Editing a nanobody against a Streptomyces RICIN domain-containing protein

The surface this nanobody covers is a patch of short strands bordered by loops, where aromatic and aliphatic side chains lie among polar ones. It belongs to the target, a RICIN domain-containing protein from Streptomyces. All structures and binding effects here are computational predictions, with no experimental measurement behind them.

Target sequence: MRTSMVAVLLGLSLAGAVATPATGASAPIVPTNLTKLLNVNSDKCADVEAWSLENGAAVHQWSCRHDNAKNQQWTFARSKSDPRYWNVVNFNSTKCLDIEGPSYADGAKVHQWECYGGASQDWSVENVGGGTDEFKLVNRYSGKCMDVEGASKDDGARIHQWTCRDVNNGNQRWKFYTD

Starting nanobody: EVQLVESGGGLVQAGDSLRLSCTASGRTSSIKFAAWFRQAPGKEREFVSVIMKITGVADYADSVRGRFSISADSAKNTVYLQMNSLKPEDTAVYYCAVVTVLRGESPGDPERYDHWGQGTQVTVSS

Structure prediction before any mutation:
């Protein structure tokens, strides 16, 4: 019963025996300031269509703007219902990233809606592996990923939810991006 | 339906700090943004800082970034502007403003704000 046990236990769980790295530090640090959400496939930003302030307005991808366009600026707040998750709030509209319906279906629209504390407005920021700054946004309600339809690289391409995939094109992978 | 009262203005010397307060009353639960604007004589009213109520995330004009800090105390319905390293060019009337009904296109645009305080004078001498 000696103090040397503590240092050895922390240091010696080297070779794949300890699952600690897989549990503790898998996702990028979520910023405490404004951020854009950059799609890895397209290099475009999640954007509330037409600068809309309305419930149900589509979130699509659009060329990232560098003129402080606030409809592409998002804030992350811990979900009050479950602090393992985030509410993703548009700075222009004050509305939450949400799944229309809500729905369990692939292809359900990603839109904005007044924040009301439902599971469809709770998102996890999940590591994609490889020690990168890339992540998936996974909806708590559906378990599905924020996804650019058809892996499009076009402005105005629809963003929806889709079964999370381990694909190399990056249309379900996002980065935090600030100027 | 929302009334705003600024306080904390005054005369200070360059390099000093000053803290402004803005206390809201009325239907304060409807507030979505609180902001500070300022207006120097002969100039247009300019954006200083904004805080989003739901997330507590702030943004700043470039001229004050790193020197000024906006914060909120929801229990007191009060928004603060901590102003550090003050310069003569910070001399202005400072206005508190809030958004309760979303309108307009830009959070830095004074047209978006539907309730305003009467203003408090800040004078920075060299």
């Amino acid at each position: 019963m000696r103090t040397s046990m503590v240092a050895v236990l922390l240091g010696l769980s080297l070779a794949g025996a300890v699952a600690t790295p897989a549990t503790g530090a898998s996702a990028p640090i979520v910023p405490t300031n404004l951020t854009k959400l950059l799609n890895v496939n397209s290099d475009k930003c999640a954007d509330v269509e037409a600068w809309s302030l309305e419930n149900g307005a589509a979130v699509h991808q659009w060329s990232c703007r560098h003129d402080n366009a606030k409809n592409q600026q998002w804030t992350f707040a811990r979900s009050k219902s479950d602090p393992r998750y985030w509410n993703v709030v548009n700075f222009n509209s004050t509305k939450c990233l949400d799944i229309e319906g809500p729905s369990y279906a692939d292809g359900a629209k990603v839109h904005q809606w007044e924040c009301y504390g439902g599971a469809s407005q709770d998102w996890s920021v999940e590591n994609v592996g490889g020690g990168t700054d890339e992540f998936k946004l996974v909806n708590r309600y559906s378990g599905k990923c924020m996804d650019v339809e058809g892996a499009s690289k076009d402005d105005g391409a629809r963003i929806h939810q889709w079964t999370c995939r381990d694909v190399n094109n990056g249309n379900q992978r996002w980065k935090f991006y600030t100027d | 339906e929302v009334q705003l009262v600024e306080s904390g203005g005054g005369l200070v010397q360059a390099g000093d700090s000053l803290r402004l307060s803005c206390t809201a009353s009325g239907r304060t639960s409807s507030i979505k943004f609180a902001a500070w604007f300022r207006q120097a004589p002969g100039k247009e009213r300019e954006f200083v800082s904004v805080i989003m109520k739901i997330t507590g995330v702030a943004d700043y004009a470039d001229s004050v970034r790193g020197r000024f800090s906006i914060s909120a105390d929801s229990a007191k319905n009060t928004v603060y502007l901590q102003m550090n390293s003050l310069k003569p060019e910070d001399t202005a009337v400072y206005y508190c403003a809030v958004v309760t009904v979303l309108r307009g296109e830009s959070p830095g645009d004074p047209e978006r704000y539907d309730h305003w305080g009467q203003g408090t004078q800040v004078t920075v001498s060299s």

Residues are numbered sequentially along each chain, not by an antibody scheme. Each step makes one edit to the reference, the best design so far, in one of the binder's recognition loops, CDR1, CDR2 or CDR3.

The first step is Asp109Gly, in CDR3, where the aspartate has no lasting contact with the target. Set against the reference, the variant is predicted to bind tighter. Glycine makes no contact either, but binder Asp59 and the Ser106 backbone gain hydrogen bonds to target Asn68 and Asn92, respectively. Binder Pro107 leaves target Lys70, and binder Arg112 loses its bond to the Asn92 backbone. Removing a charge or freeing the backbone may let the loop settle better. The edit is kept.

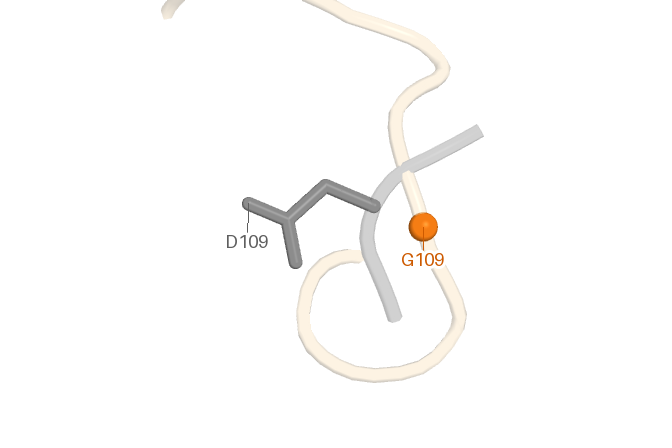
Asp109Gly, with the old side chain gray and the new orange; target residues, blue in these close-ups, are too distant to appear. The close-ups each come from a single predicted structure, whose polar contacts are dashed; the text goes by what most predictions agree on, which may be fewer bonds.

Glu105Arg reverses the charge of a CDR3 residue that lies against target Trp51 and hydrogen-bonds through its backbone to target Asn92. When the edit is modeled, the complex is stabilized. Arginine keeps the Trp51 contact, although the backbone bond goes and binder Val57 leaves target Leu34. A cation probably suits the electron-rich indole ring better than a carboxylate does. This edit joins the reference.

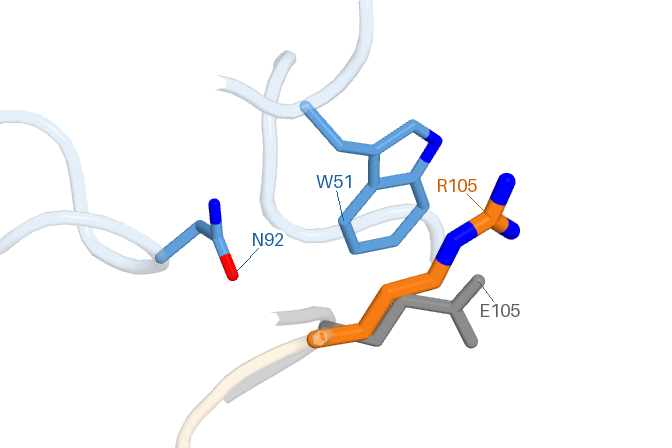
Glu105Arg beside target Trp51 and Asn92.

Leu102Ile alters a CDR3 side chain resting on target Leu53, Ser93 and Thr94. In silico, affinity declines relative to the reference. Isoleucine retains Leu53 and Thr94 but misses Ser93, while binder Ser106 picks up target Lys70. The isomers are equally large, so branching next to the backbone is the likely drawback.

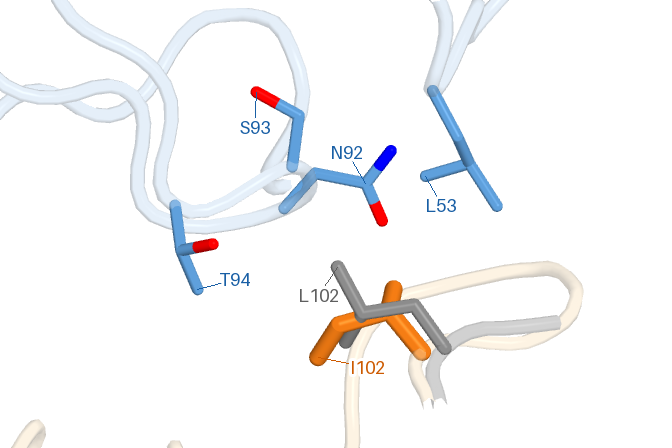
Leu102Ile with target Leu53, Asn92, Ser93 and Thr94.

Met52Trp enlarges a CDR2 residue nestled against target Val89, Phe91 and Thr94. It yields a binder predicted to grip far less firmly than the reference. No reliable bound arrangement emerges, so new contacts cannot be assigned. A rigid indole presumably cannot fit where flexible methionine does.

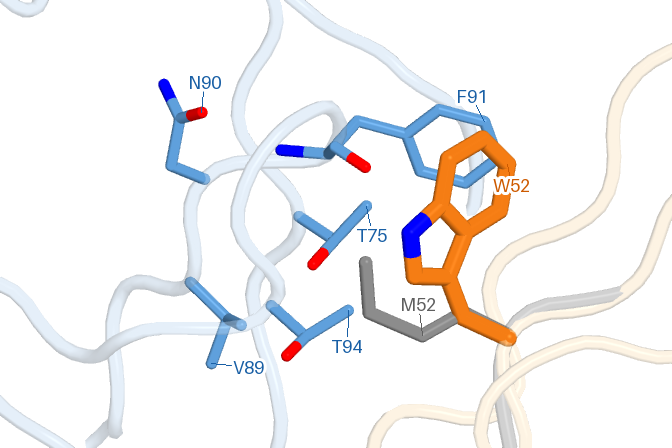
Met52Trp laid onto the reference pose, with target Thr75, Val89, Asn90, Phe91 and Thr94.

Pro107Gln replaces a CDR3 proline that touches target Phe91. The variant and the reference are predicted to bind about equally. Glutamine lies against target Trp51 instead, so one aromatic contact may compensate for the other. The reference keeps proline.

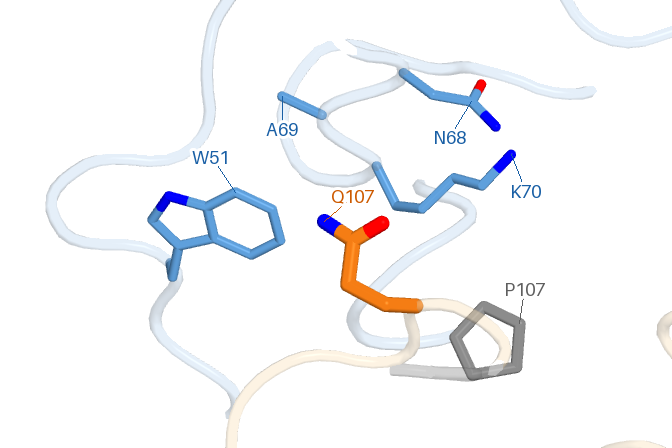
Pro107Gln, with the reference binder laid onto the new pose, near target Trp51, Asn68, Ala69 and Lys70.

Leu102Tyr puts an aromatic ring in place of the leucine that meets target Leu53, Ser93 and Thr94. In the model, the complex is greatly destabilized. The variant has no trustworthy docked position, and the ring may simply be too bulky for this site.

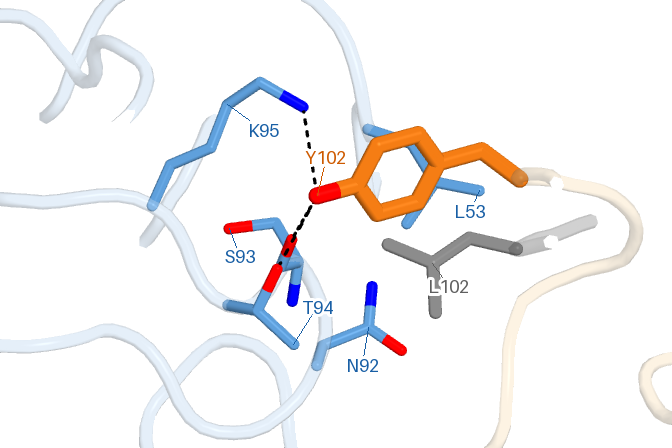
Leu102Tyr with target Leu53, Asn92, Ser93, Thr94 and Lys95.

Phe33Leu changes the CDR1 residue that sits against target Phe91 and Thr94. Computed affinity falls below that of the reference. Leucine reaches only Thr94. Other contacts shift, and binder Lys32 gains a salt bridge to target Glu114, but this apparently cannot replace the packing between the aromatic rings.

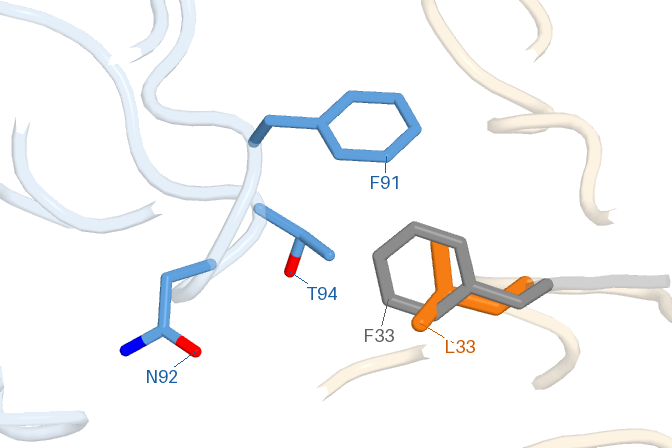
Phe33Leu with target Phe91, Asn92 and Thr94.

Lys32Met removes the charge from a CDR1 residue that only grazes target Thr94. The resulting binder is expected to hold the target much less firmly. Methionine packs against Thr94 and binder Arg112 gains hydrogen bonds to target Asn92, while binder Leu102 leaves target Leu53. These shifts hardly explain so large a loss. The lysine's charge may matter, since it can reach target Glu114.

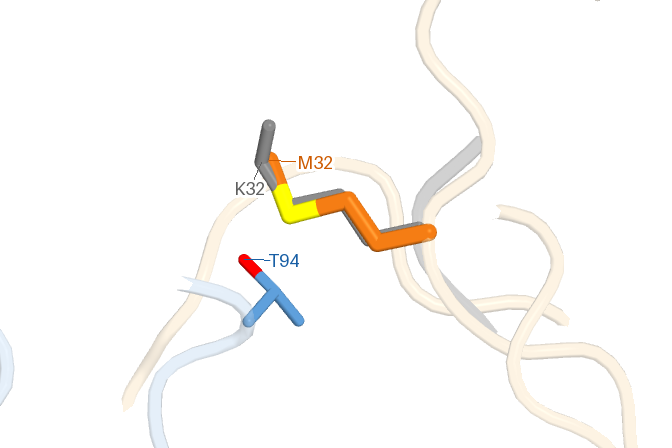
Lys32Met beside target Thr94.

Ala58Leu enlarges a CDR2 residue that just brushes target Leu34. Compared with the reference, the variant is predicted to bind more weakly. Leucine finds no stable partner, and binder Val57 moves against target Leu34 and Phe91 as binder Val50 loses Phe91. The extra bulk seems to disturb its neighbors without adding a contact of its own.

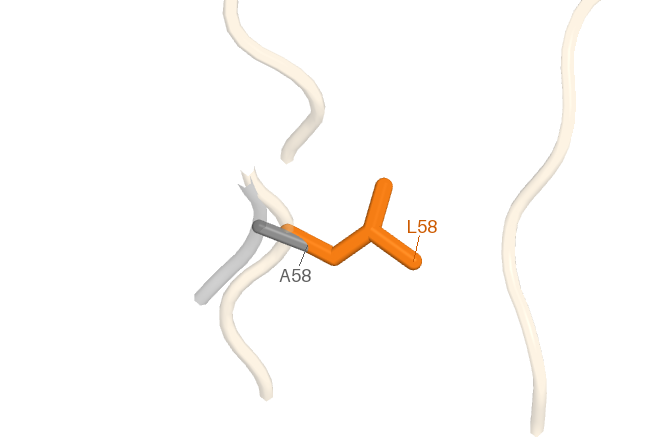
Ala58Leu, with no target residue near enough to draw.

Gly108Leu adds a side chain at a CDR3 position with no sustained target contact. When this edit is modeled, the complex becomes more stable. Leucine packs against target Lys70, probably along the hydrocarbon part of its side chain. Binder Arg112 gains hydrogen bonds to target Asn92 and binder Val57 regains target Leu34, while binder Leu102 and Ser106 let go of target Leu53 and Asn92, respectively. The new packing and the rearrangement may both contribute. The edit is carried forward.

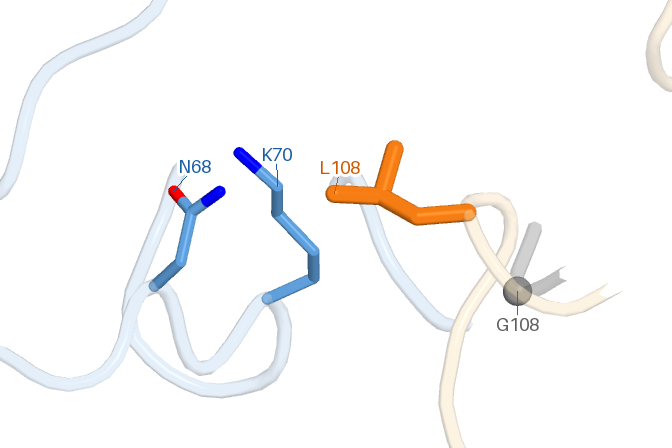
Gly108Leu with target Asn68 and Lys70.

Thr55Arg lengthens a CDR2 residue lying on target Thr75 and Val89. In silico, affinity drops relative to the reference. Arginine trades Val89 for target Ala77, and binder Ile54 and Asp59 lose target Cys115 and Phe91, respectively, although CDR3 gains some packing. A long, charged chain seems ill suited to these small, uncharged strand residues.

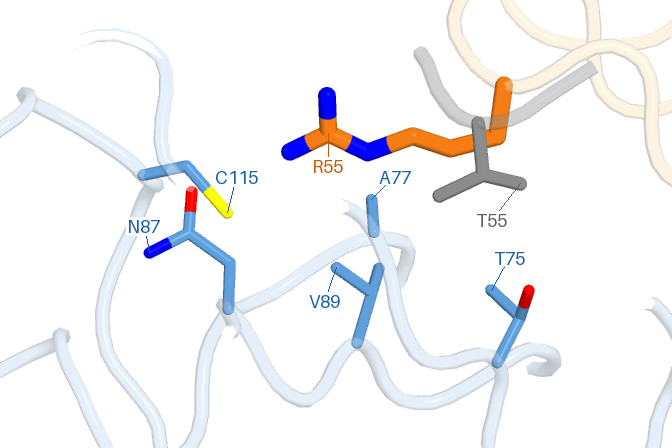
Thr55Arg with target Thr75, Ala77, Asn87, Val89 and Cys115.

Gly104Tyr replaces a CDR3 glycine in glancing contact with target Leu53. It yields a binder with a far weaker predicted grip. Tyrosine comes no closer to Leu53. Binder Arg105 bonds to the backbone of target Ala50 and binder Pro107 shifts to target Trp51, while both Pro107 and binder Asp59 leave target Phe91. The loop may need a shape that only glycine readily allows.

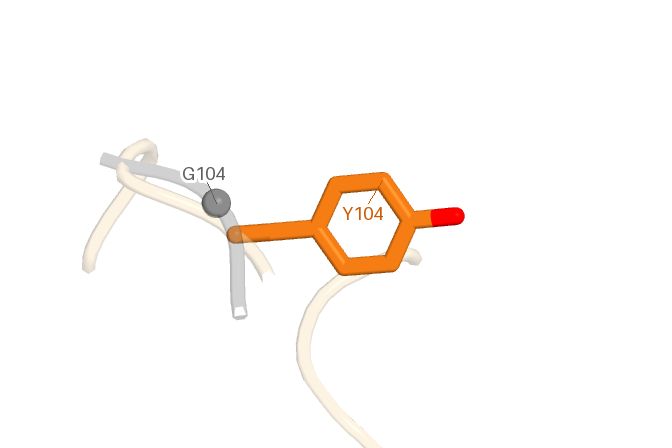
Gly104Tyr, with no target residue close enough to show.

Ser106Arg changes a CDR3 serine that lightly touches target Lys70 and Asn92. Against the reference, the variant is predicted to bind far more weakly. Arginine merely skims target Trp51 and Asn92. Binder Leu102 regains target Leu53, but binder Pro107 loses target Lys70 and Phe91, and binder Asp59 also loses Phe91. A large cation near Lys70 may push the loop out of place.

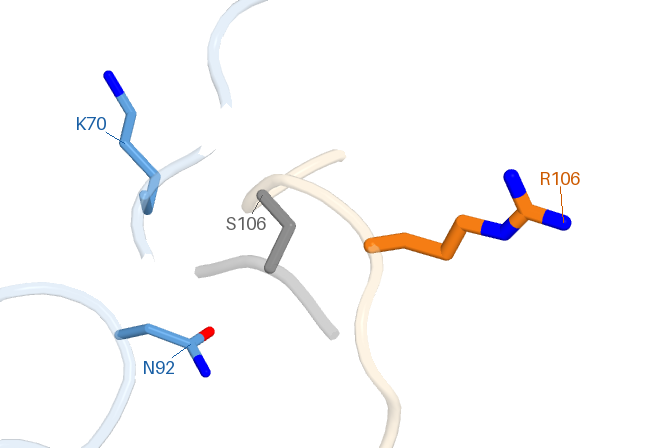
Ser106Arg with target Lys70 and Asn92.

Leu102Gln introduces an amide where leucine, in the current reference, rests on target Ser93. The modeled complex is essentially unaffected. Glutamine contacts target Leu53 and hydrogen-bonds to target Thr94 and the Ser93 backbone, which may just repay the cost of shedding water from a polar group. Like leucine, it is moderate in size and unbranched next to the backbone, so shape seems to count more here than hydrophobicity. Leucine stays.

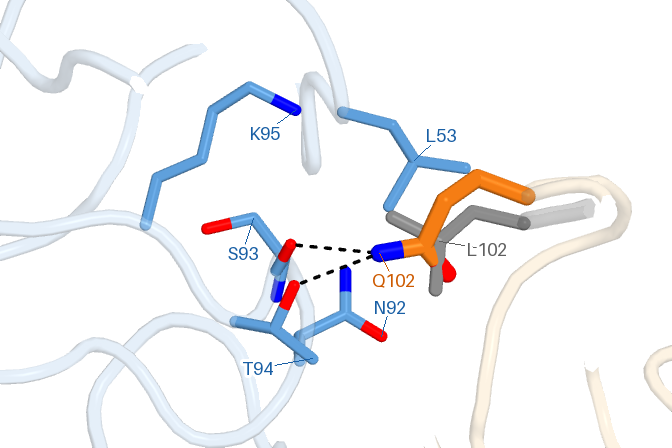
Leu102Gln with target Leu53, Asn92, Ser93, Thr94 and Lys95.

Phe33Asn substitutes a small polar side chain for the ring that contacts target Phe91 and Thr94. Computed affinity is lower than that of the reference. Asparagine loses Phe91 and scarcely reaches Thr94, though CDR3 adds packing on target Leu53 and Asn92. As with leucine here, the missing aromatic contact is the likely cause.

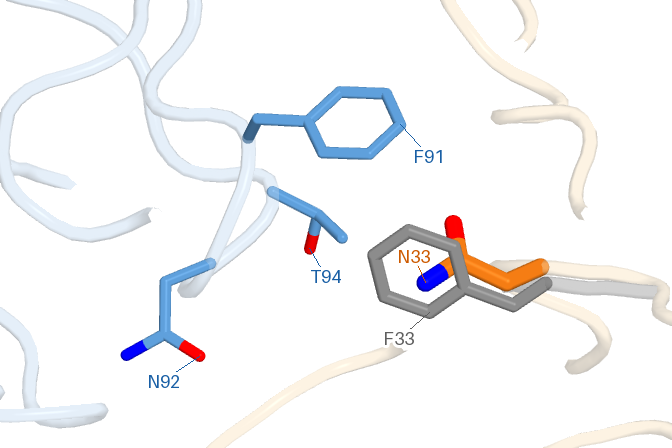
Phe33Asn with target Phe91, Asn92 and Thr94.

Pro107Val replaces the proline, which now touches both target Lys70 and Phe91. The edited binder is expected to grip far less firmly. Valine keeps only Phe91. Since glutamine was tolerated in an earlier reference, the proline ring may not be essential in itself; valine's branching next to the backbone could distort the loop.

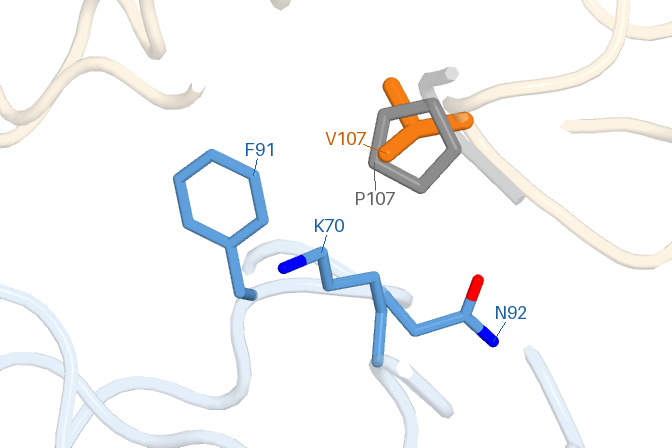
Pro107Val with target Lys70, Phe91 and Asn92.

Gly104Leu places an aliphatic side chain on the glycine that grazes target Leu53. This variant is predicted to bind much more weakly than the reference. Leucine makes no lasting contact. Binder Leu102 recovers Leu53, but binder Asp59 leaves target Phe91 and binder Arg112 loses a hydrogen bond to target Asn92. Together with the tyrosine result, this suggests a need for glycine's flexibility or small size.

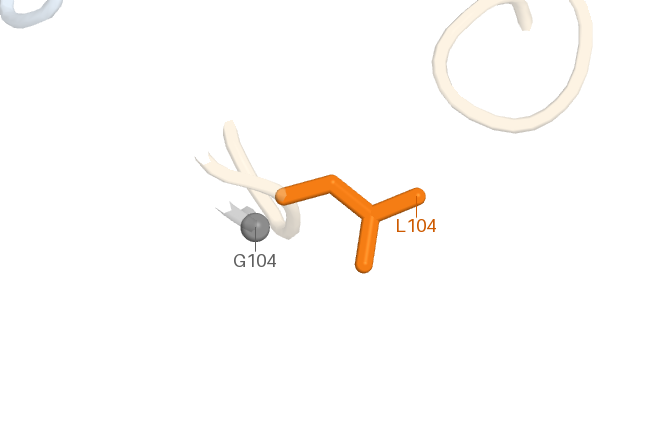
Gly104Leu, with no target residue within drawing range.

The best design overall carries Asp109Gly, Glu105Arg and Gly108Leu, all in CDR3. It is predicted to bind far better than the starting nanobody, and its interface is modeled with confidence.

Final nanobody: EVQLVESGGGLVQAGDSLRLSCTASGRTSSIKFAAWFRQAPGKEREFVSVIMKITGVADYADSVRGRFSISADSAKNTVYLQMNSLKPEDTAVYYCAVVTVLRGRSPLGPERYDHWGQGTQVTVSS

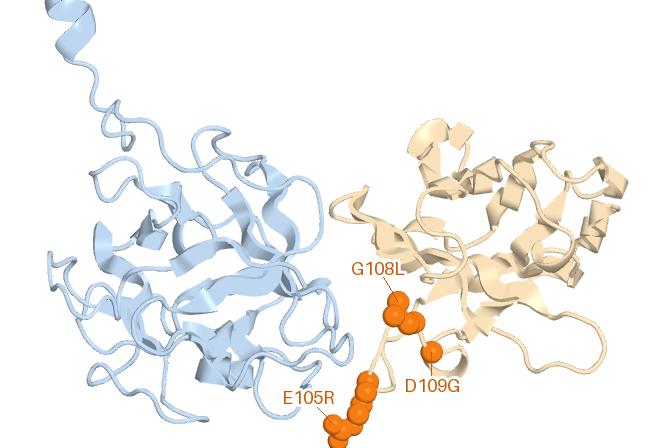
The final complex, with the target pale blue, the binder pale orange and the side chains that differ from the start as orange spheres.

The predictions favor a binder built around target Phe91 and Thr94, covered by an aromatic ring at binder position 33 and a flexible methionine at 52. Binder Val50, Asp59 and Pro107 also surround Phe91, and compact Thr55 suits target Thr75 and Val89. Around this center, the favored design pairs binder Lys32 with target Glu114, binder Asp59 and Leu108 with target Lys70, binder Arg105 with target Trp51, and binder Arg112 with target Asn92. Position 102 accepts leucine or glutamine, and glycine is preferred to aspartate at 109.

The predictions disfavor added bulk at binder positions 52, 55, 58, 102, 104 and 106, branching next to the backbone at 102 and 107, and loss of the lysine at 32 or the ring at 33. Even residues that hardly touch the target can matter, probably because they shape the loops that do.